Biochemist: The target is a Flavonifractor death-on-curing family toxin, from a type II toxin-antitoxin system: MIWVTAEDVVAIHSRIIQVSGGIDGLRDRAGLEAAIAAPLQSFGGEDLFPTDIEKIARIGFGLASNHAFIDGNKRIGDNVQ

The starting design is a 78-residue minibinder: MSFEDKLYEMAKKPDGRNAILSVMVTLFKQPFKNLIEINELFLKMAKESAKDPELKEDAEIYIEVFEEVIKLLKEEQQ

Predicted complex (target, then binder):
């Protein structure tokens, strides 16, 4: 399985900003790298997300809720407060 | 316009940039045959999030985007 890198995600985000407008830029690289790594975690020698499809779905959804980019990563609930 | 361009155009929807980032990351280097299943999982996760009143408004935006992505993927498969 080919896994995404932080550079891949930054390039995709930059393309999204070129299309939609907004501010390009990475606010929190460590947060981005943690979100990419999280689906690969294991516990007790067992993967938390055992299939490639589950791993990929988890990274996609996790990136959407992460605040790594200046624009395009709105947290669910930020506007409630 | 290409299939990929159509997906990027959906980032122009209000608050659609978050959802499209998710979609485009999962499409990266994946076999086309997996894309519908992956996006159906996204839709399922968004629908579960919509059951929480604090998440519902944002989750509904994600549901709209993922439903349109699945429609486009099924059309491209033909």

Where does it sit?

Structural biologist: Binder helix 2 lies across a hydrophobic surface that includes target Val4, Val9, Ile12, Ile16 and Leu63. Binder helix 3 covers target Ile53 to Phe61, and helix 1 reaches target Arg15 and Val19. Every structure and outcome here is computed, with nothing measured.

Biochemist: The first round mutates the binder with p.Tyr8Phe + p.Asp15Glu. What happens?

Structural biologist: Tyr8 rests against target Arg15 and Ile16, and Asp15 forms a salt bridge with target Lys74. The pair ranks lower than the start, our reference. No reliable pose emerges, so the lost hydroxyl and the longer acid are both possible causes.

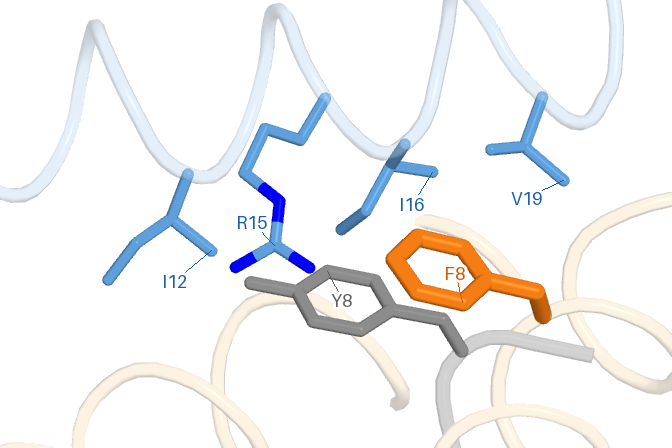
Binder p.Tyr8Phe, old side chain gray and new orange, beside target Ile12, Arg15, Ile16 and Val19 in blue. Throughout, dashed lines are the polar contacts of just the one model drawn; the text goes by what most predictions agree on, which may be fewer bonds.

Biochemist: And p.Tyr8Phe + p.Ile38Asp?

Structural biologist: The same ring change now accompanies replacement of Ile38, which contacts target Ile53 and Ile56. Predicted affinity falls. The new geometry is uncertain, but a carboxylate would probably lose water here without gaining a polar partner.

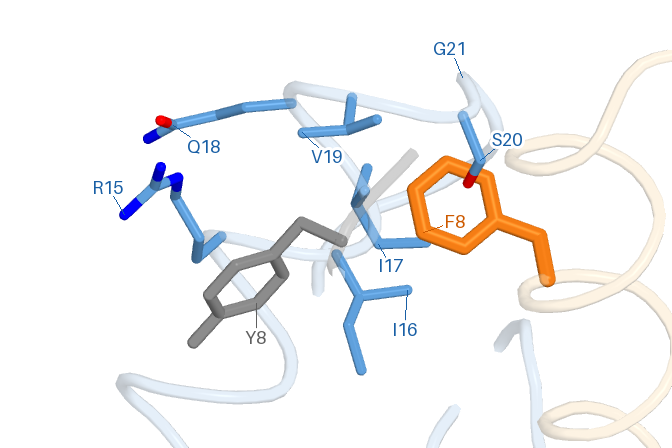
Binder p.Tyr8Phe, overlaid on the earlier pose, near target Arg15, Ile16 and Val19.

Biochemist: What about p.Ser22Phe + p.Glu37Gln?

Structural biologist: Ser22 hydrogen-bonds to the backbone of target Gly60, and Glu37 touches target Ile53. The ranking is essentially unchanged, and the reference stays. Without a dependable pose, it is unclear how the bulky ring is accommodated.

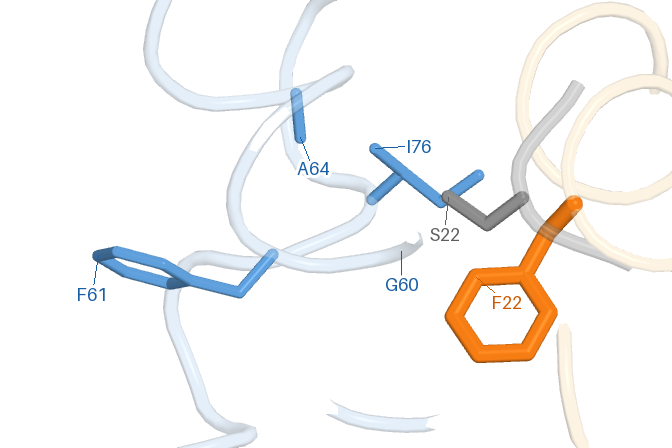
Binder p.Ser22Phe beside target Gly60, Phe61, Ala64 and Ile76.

Biochemist: How does p.Tyr8Leu + p.Thr26Ile fare?

Structural biologist: Tyr8 covers target Arg15 and Ile16, while Thr26 meets target Ile56. The calculation disfavors the pair and leaves its placement unresolved. Leucine may cover less surface than a ring, or isoleucine may crowd its neighbors.

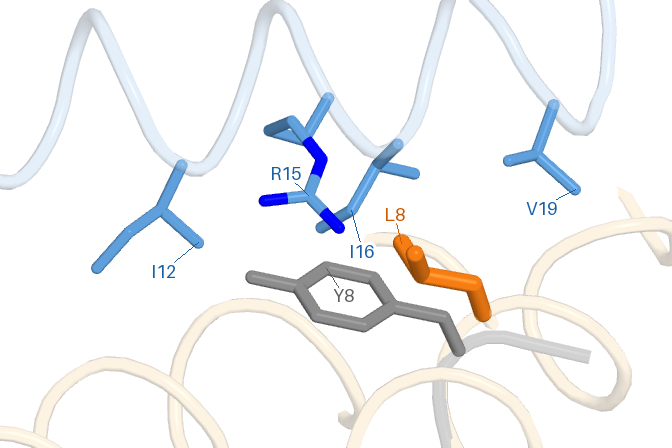
Binder p.Tyr8Leu with target Ile12, Arg15, Ile16 and Val19.

Biochemist: And p.Phe28Arg + p.Asn34Asp?

Structural biologist: Phe28 contacts target Val4, Asp8 and Ile12, and Asn34 grazes target Ile53. This ranks higher and becomes the reference. Arg28 keeps target Ile12, and Asp34 settles against target Ile53. Binder Arg17 and Asn18 gain hydrogen bonds to target Ser20 and Ala64, though binder Asp5 loses its salt bridge. Arginine may suit the acidic target Asp8 nearby, but neither mutation is isolated.

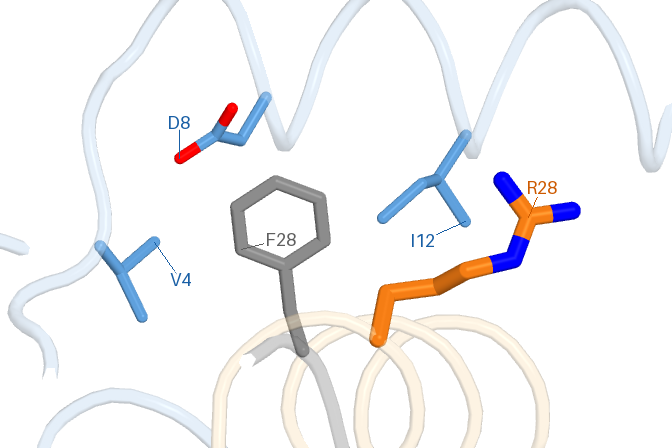
Binder p.Phe28Arg beside target Val4, Asp8 and Ile12.

Biochemist: What comes of p.Arg17Gln + p.Leu21Val + p.Lys29Pro + p.Asp34Glu?

Structural biologist: Arg17 and Lys29 form salt bridges with target Asp71 and Asp8, respectively. Leu21 nestles among target Val9, Ile12, His13, Ile16 and Phe69, and Asp34 touches target Ile53. Predicted affinity falls sharply, with no trustworthy pose. Lost charge pairs, a shorter hydrophobic side chain and a helical proline could all contribute.

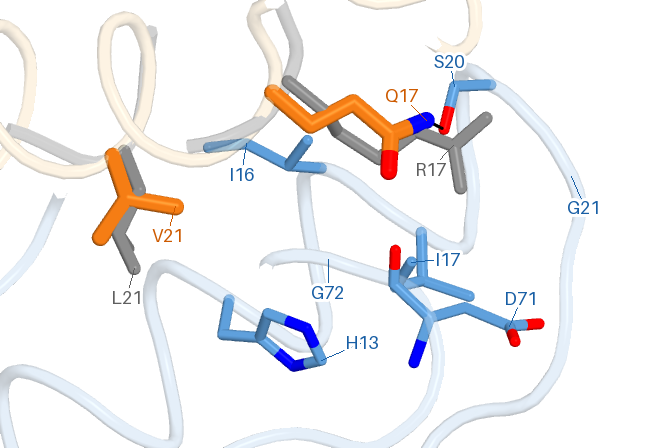
Binder p.Arg17Gln + p.Leu21Val near target His13, Ile16, Ser20 and Asp71.

Biochemist: And p.Val25Pro + p.Phe42Leu?

Structural biologist: Val25 sits among target Val4, Val9, Ile12 and Leu63, and Phe42 lies over target Ala57, Gly60 and Phe61. The variant ranks far lower and cannot be placed reliably. Proline, lacking a backbone amide hydrogen, probably disrupts binder helix 2, and leucine may cover less of the target.

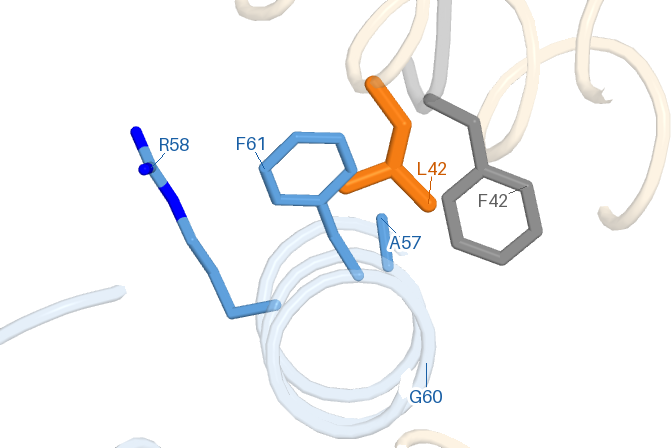
Binder p.Phe42Leu, overlaid on the earlier pose, with target Ala57, Arg58, Gly60 and Phe61.

Biochemist: What about p.Tyr8His + p.Val25Met + p.Glu37Pro + p.Ala59Tyr?

Structural biologist: Tyr8 now spans target Arg15, Ile16 and Val19. Val25 occupies its hydrophobic patch, Glu37 touches target Ile53, and Ala59 has no consistent partner. The set is predicted to be harmful. Its contacts are unresolved, although proline in binder helix 3 is one plausible cause.

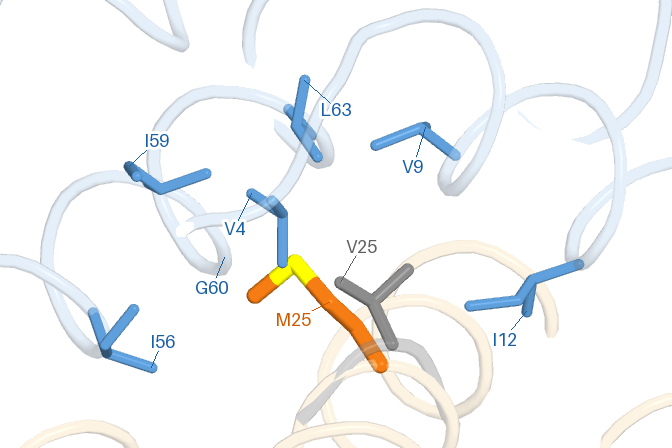
Binder p.Val25Met among target Val4, Val9, Ile12, Ile59 and Leu63.

Biochemist: How about p.Lys12Asn + p.Asp34Glu + p.Glu37Asn + p.Ala59Glu?

Structural biologist: Lys12 leans on target Val19, Asp34 and Glu37 on target Ile53, and Ala59 on nothing steadily. This ranks lower, without a clear pose. The asparagines may offer too little aliphatic surface to those hydrophobic partners.

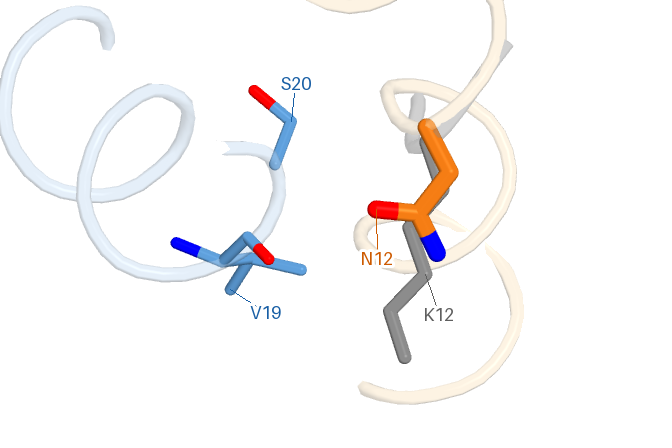
Binder p.Lys12Asn beside target Val19 and Ser20.

Biochemist: And p.Tyr8Asp + p.Arg28Val?

Structural biologist: Tyr8 covers target Arg15, Ile16 and Val19, and Arg28 meets target Ile12. The calculation strongly disfavors this and gives no settled arrangement. Aspartate probably cannot replace the ring's packing, even with target Arg15 nearby, while valine removes both reach and charge.

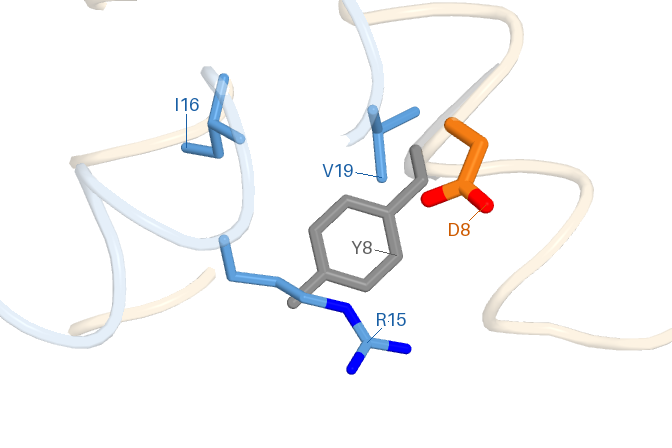
Binder p.Tyr8Asp with target Arg15, Ile16 and Val19.

Biochemist: What does p.Asn18Thr + p.Asp34Leu do?

Structural biologist: Asn18 hydrogen-bonds to the backbone of target Ala64 and touches target Gly72 and Asn73. Asp34 contacts target Ile53. Predicted affinity falls. The pose is uncertain, but threonine may be too short to reproduce the amide's interactions.

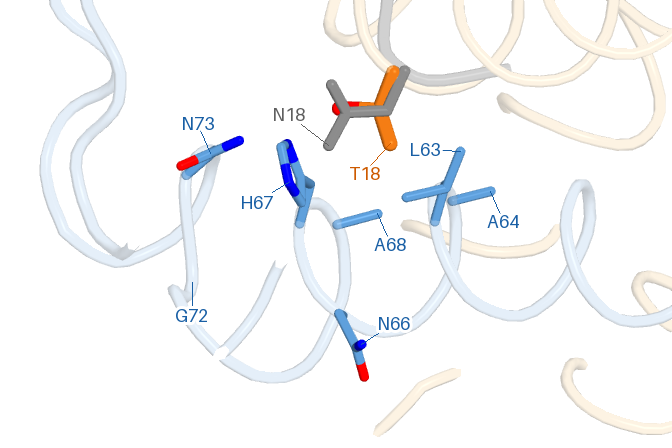
Binder p.Asn18Thr near target Ala64, His67, Gly72 and Asn73.

Biochemist: And p.Tyr8Glu + p.Met24Ile?

Structural biologist: Tyr8 has the same partners, and Met24 only brushes target Ile12 and Ile16. The pair ranks far lower, with contacts undetermined. Again an acid may suit the ring's site poorly, though beta-branched isoleucine could also strain the helix.

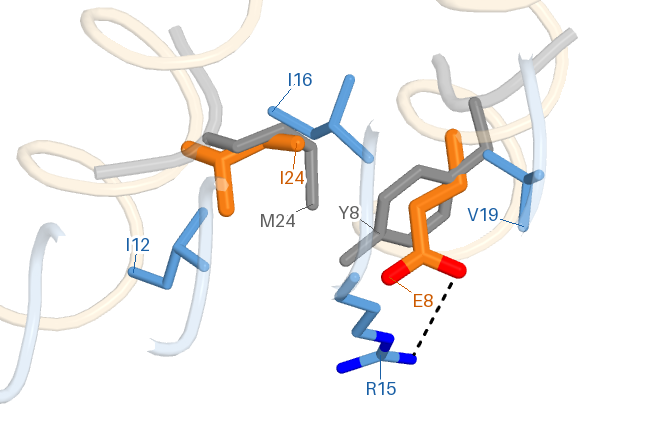
Binder p.Tyr8Glu + p.Met24Ile beside target Ile12, Arg15, Ile16 and Val19.

Biochemist: What about p.Tyr8Phe + p.Gly16Asn + p.Ser22Gly + p.Tyr62Lys?

Structural biologist: Tyr8 lies on target Arg15, Ile16 and Val19, and Gly16 has no regular partner. Ser22 hydrogen-bonds to target Gly60, and Tyr62 to target Ala64 and Asn73. Predicted affinity rises, making this the reference.

Phe8 keeps the ring's contacts, Asn16 remains unengaged, and Gly22 only skims the target. Lys62 lies along target Phe61, Ala64 and Ser65, and binder Ala46 now reaches target Phe61. That packing may outweigh the lost hydrogen bonds. Since p.Tyr8Phe also appears in lower-ranked variants, its accompanying mutations seem to matter.

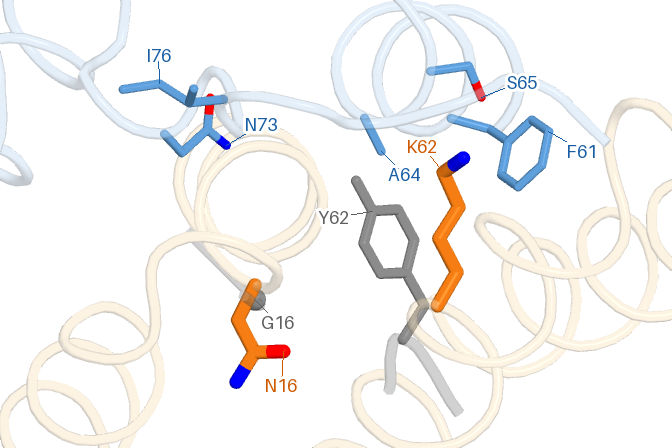
Binder p.Tyr62Lys + p.Gly16Asn with target Phe61, Ala64, Ser65 and Asn73.

Biochemist: How does p.Phe8Pro + p.Lys12Val + p.Glu37Arg + p.Ala46Gln fare?

Structural biologist: Phe8 covers the patch around target Ile16, while Lys12, Glu37 and Ala46 touch target Ser20, Ile53 and Phe61, respectively. The set is predicted to be very harmful. No pose is secure, but proline removes the ring and may distort binder helix 1, and glutamine may crowd target Phe61.

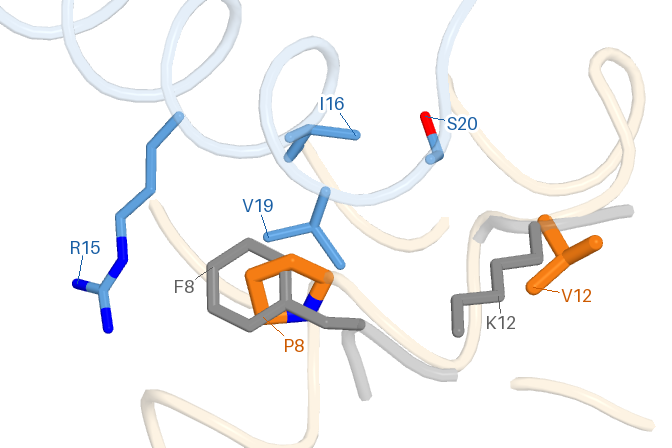
Binder p.Phe8Pro + p.Lys12Val near target Arg15, Ile16, Val19 and Ser20.

Biochemist: And p.Thr26Ala + p.Lys29Leu?

Structural biologist: Thr26 contacts target Ile56, while Lys29 touches target Val4 and pairs with target Asp8. The calculation favors this, and it becomes the reference. Ala26 largely releases target Ile56, and Leu29 fits against target Trp3, Val4 and Ile56. Binder Glu4 also gains a salt bridge with target Arg15. Leucine plausibly suits this hydrophobic corner, with alanine making room, but their effects are not separated.

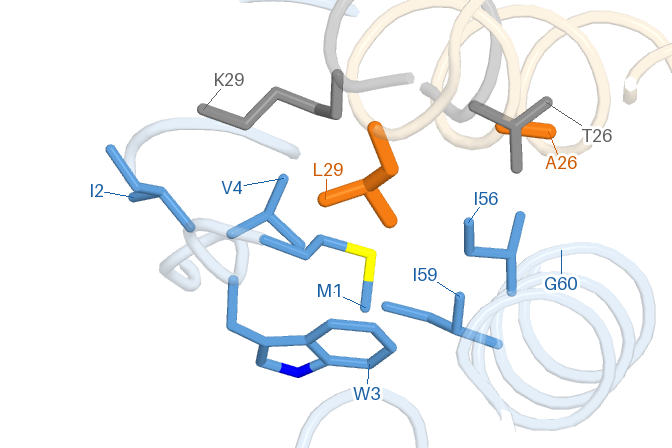
Binder p.Lys29Leu + p.Thr26Ala among target Trp3, Val4, Ile56 and Ile59.

Biochemist: What comes of p.Val25Phe + p.Ala46Val?

Structural biologist: Val25 now contacts target Val9, Ile59 and Leu63, and Ala46 meets target Phe61. The pair ranks lower. Val46 keeps its partner, while Phe25 trades target Val9 for target Val4, Ile12, Ile56 and Gly60. However, binder Leu29 loses target Trp3, and binder Ile38 loses target Ile56. The added bulk may displace neighbors that already fit.

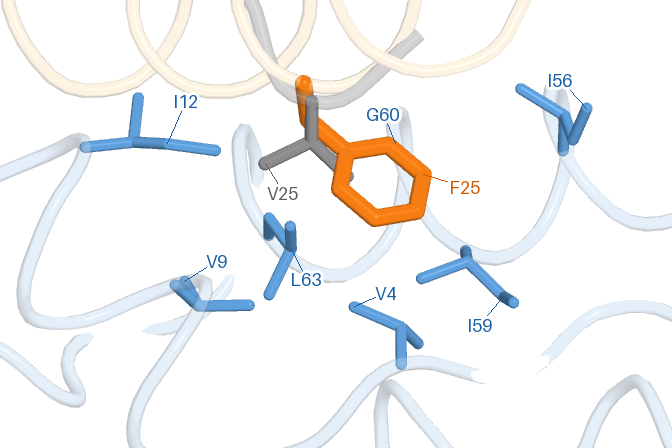
Binder p.Val25Phe among target Val4, Val9, Ile12, Ile56, Ile59 and Leu63.

Biochemist: And p.Lys12Leu + p.Asp34Trp + p.Ile38Met + p.Phe42Tyr?

Structural biologist: Lys12, Asp34 and Ile38 touch target Ser20, Ile53 and Ile56, respectively, and Phe42 covers target Ala57, Gly60 and Phe61. Predicted affinity falls steeply. Those contacts persist, Met38 adds target Ile53 and Ala57, and Tyr42 hydrogen-bonds to the backbone of target Ile56. Binder Val25 loses target Ile59, but the contacts do not explain so large a drop.

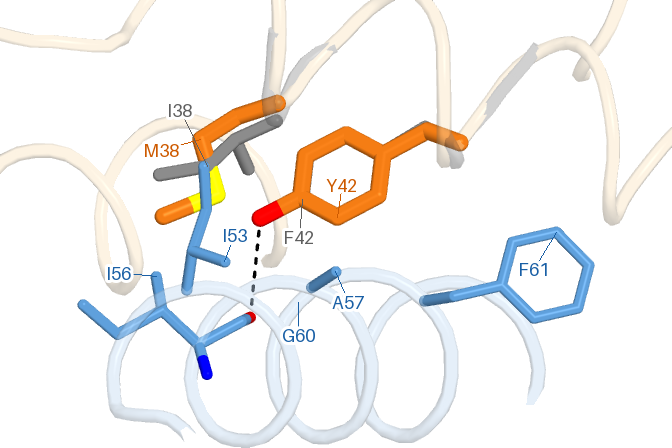
Binder p.Phe42Tyr + p.Ile38Met beside target Ile53, Ile56, Ala57, Gly60 and Phe61.

Biochemist: What about p.Gln30Ala?

Structural biologist: Gln30, in the loop after binder helix 2, rests on target Ile56. The mutation is predicted to be very helpful and gives the new reference. Ala30 hardly reaches that residue, while binder Ile38 gains target Ile53 and binder Arg17 gains target Gly21. Removing a polar side chain from a hydrophobic edge may let the helices seat better.

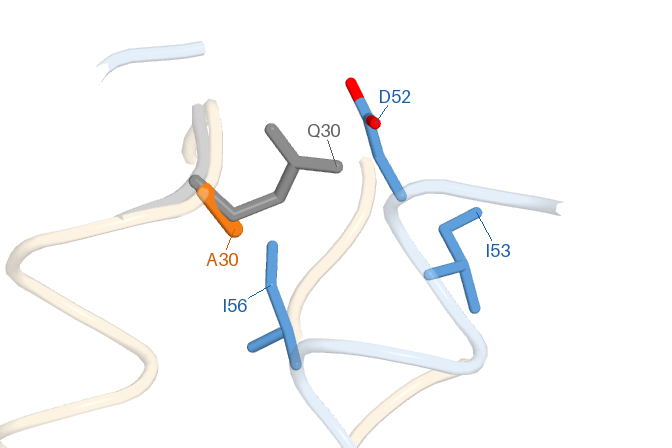
Binder p.Gln30Ala near target Asp52, Ile53 and Ile56.

Biochemist: Which design ranks highest overall?

Structural biologist: That one, far above the start. It carries p.Tyr8Phe + p.Gly16Asn + p.Ser22Gly + p.Thr26Ala + p.Phe28Arg + p.Lys29Leu + p.Gln30Ala + p.Asn34Asp + p.Tyr62Lys.

Its sequence is: MSFEDKLFEMAKKPDNRNAILGVMVALRLAPFKDLIEINELFLKMAKESAKDPELKEDAEIKIEVFEEVIKLLKEEQQ

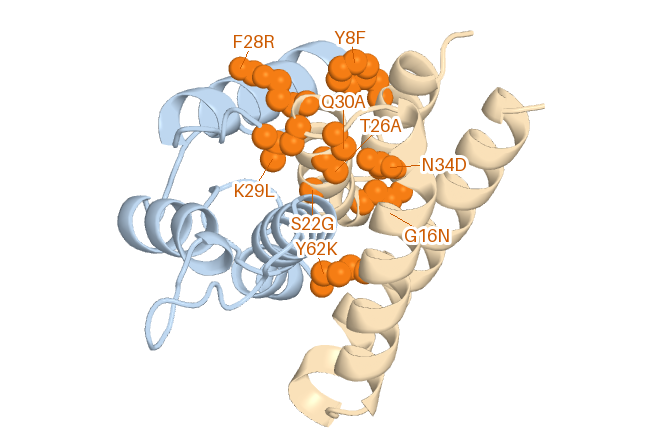
The final complex, target pale blue and binder pale orange, with side chains that differ from the start as orange spheres.

Biochemist: So what does this target want from a binder?

Structural biologist: The predictions favor a hydrophobic center of moderate size. Binder Leu21 and Val25 cover the surface around target Val9, Ile12 and Leu63, and binder Leu29 and Ile38 meet target Ile56. Binder Phe8 lays a ring over target Arg15, Ile16 and Val19, while binder Phe42, Met45, Ala46 and Lys62 surround target Phe61. Around this center, binder Glu4, Arg17 and Arg28 pair with target Arg15, Asp71 and Asp8, respectively.

They also favor small side chains at binder positions 22, 26 and 30, though only alanine at 30 is tested alone, and a variant with phenylalanine at 22 ranks level with its reference.

Disfavored combinations include prolines in the binder's helices, acids at its positions 8 or 38, and extra bulk at 25 and 46 or at 34 and 42. Those warnings come from grouped mutations, but they show that touching more of the target need not raise predicted affinity.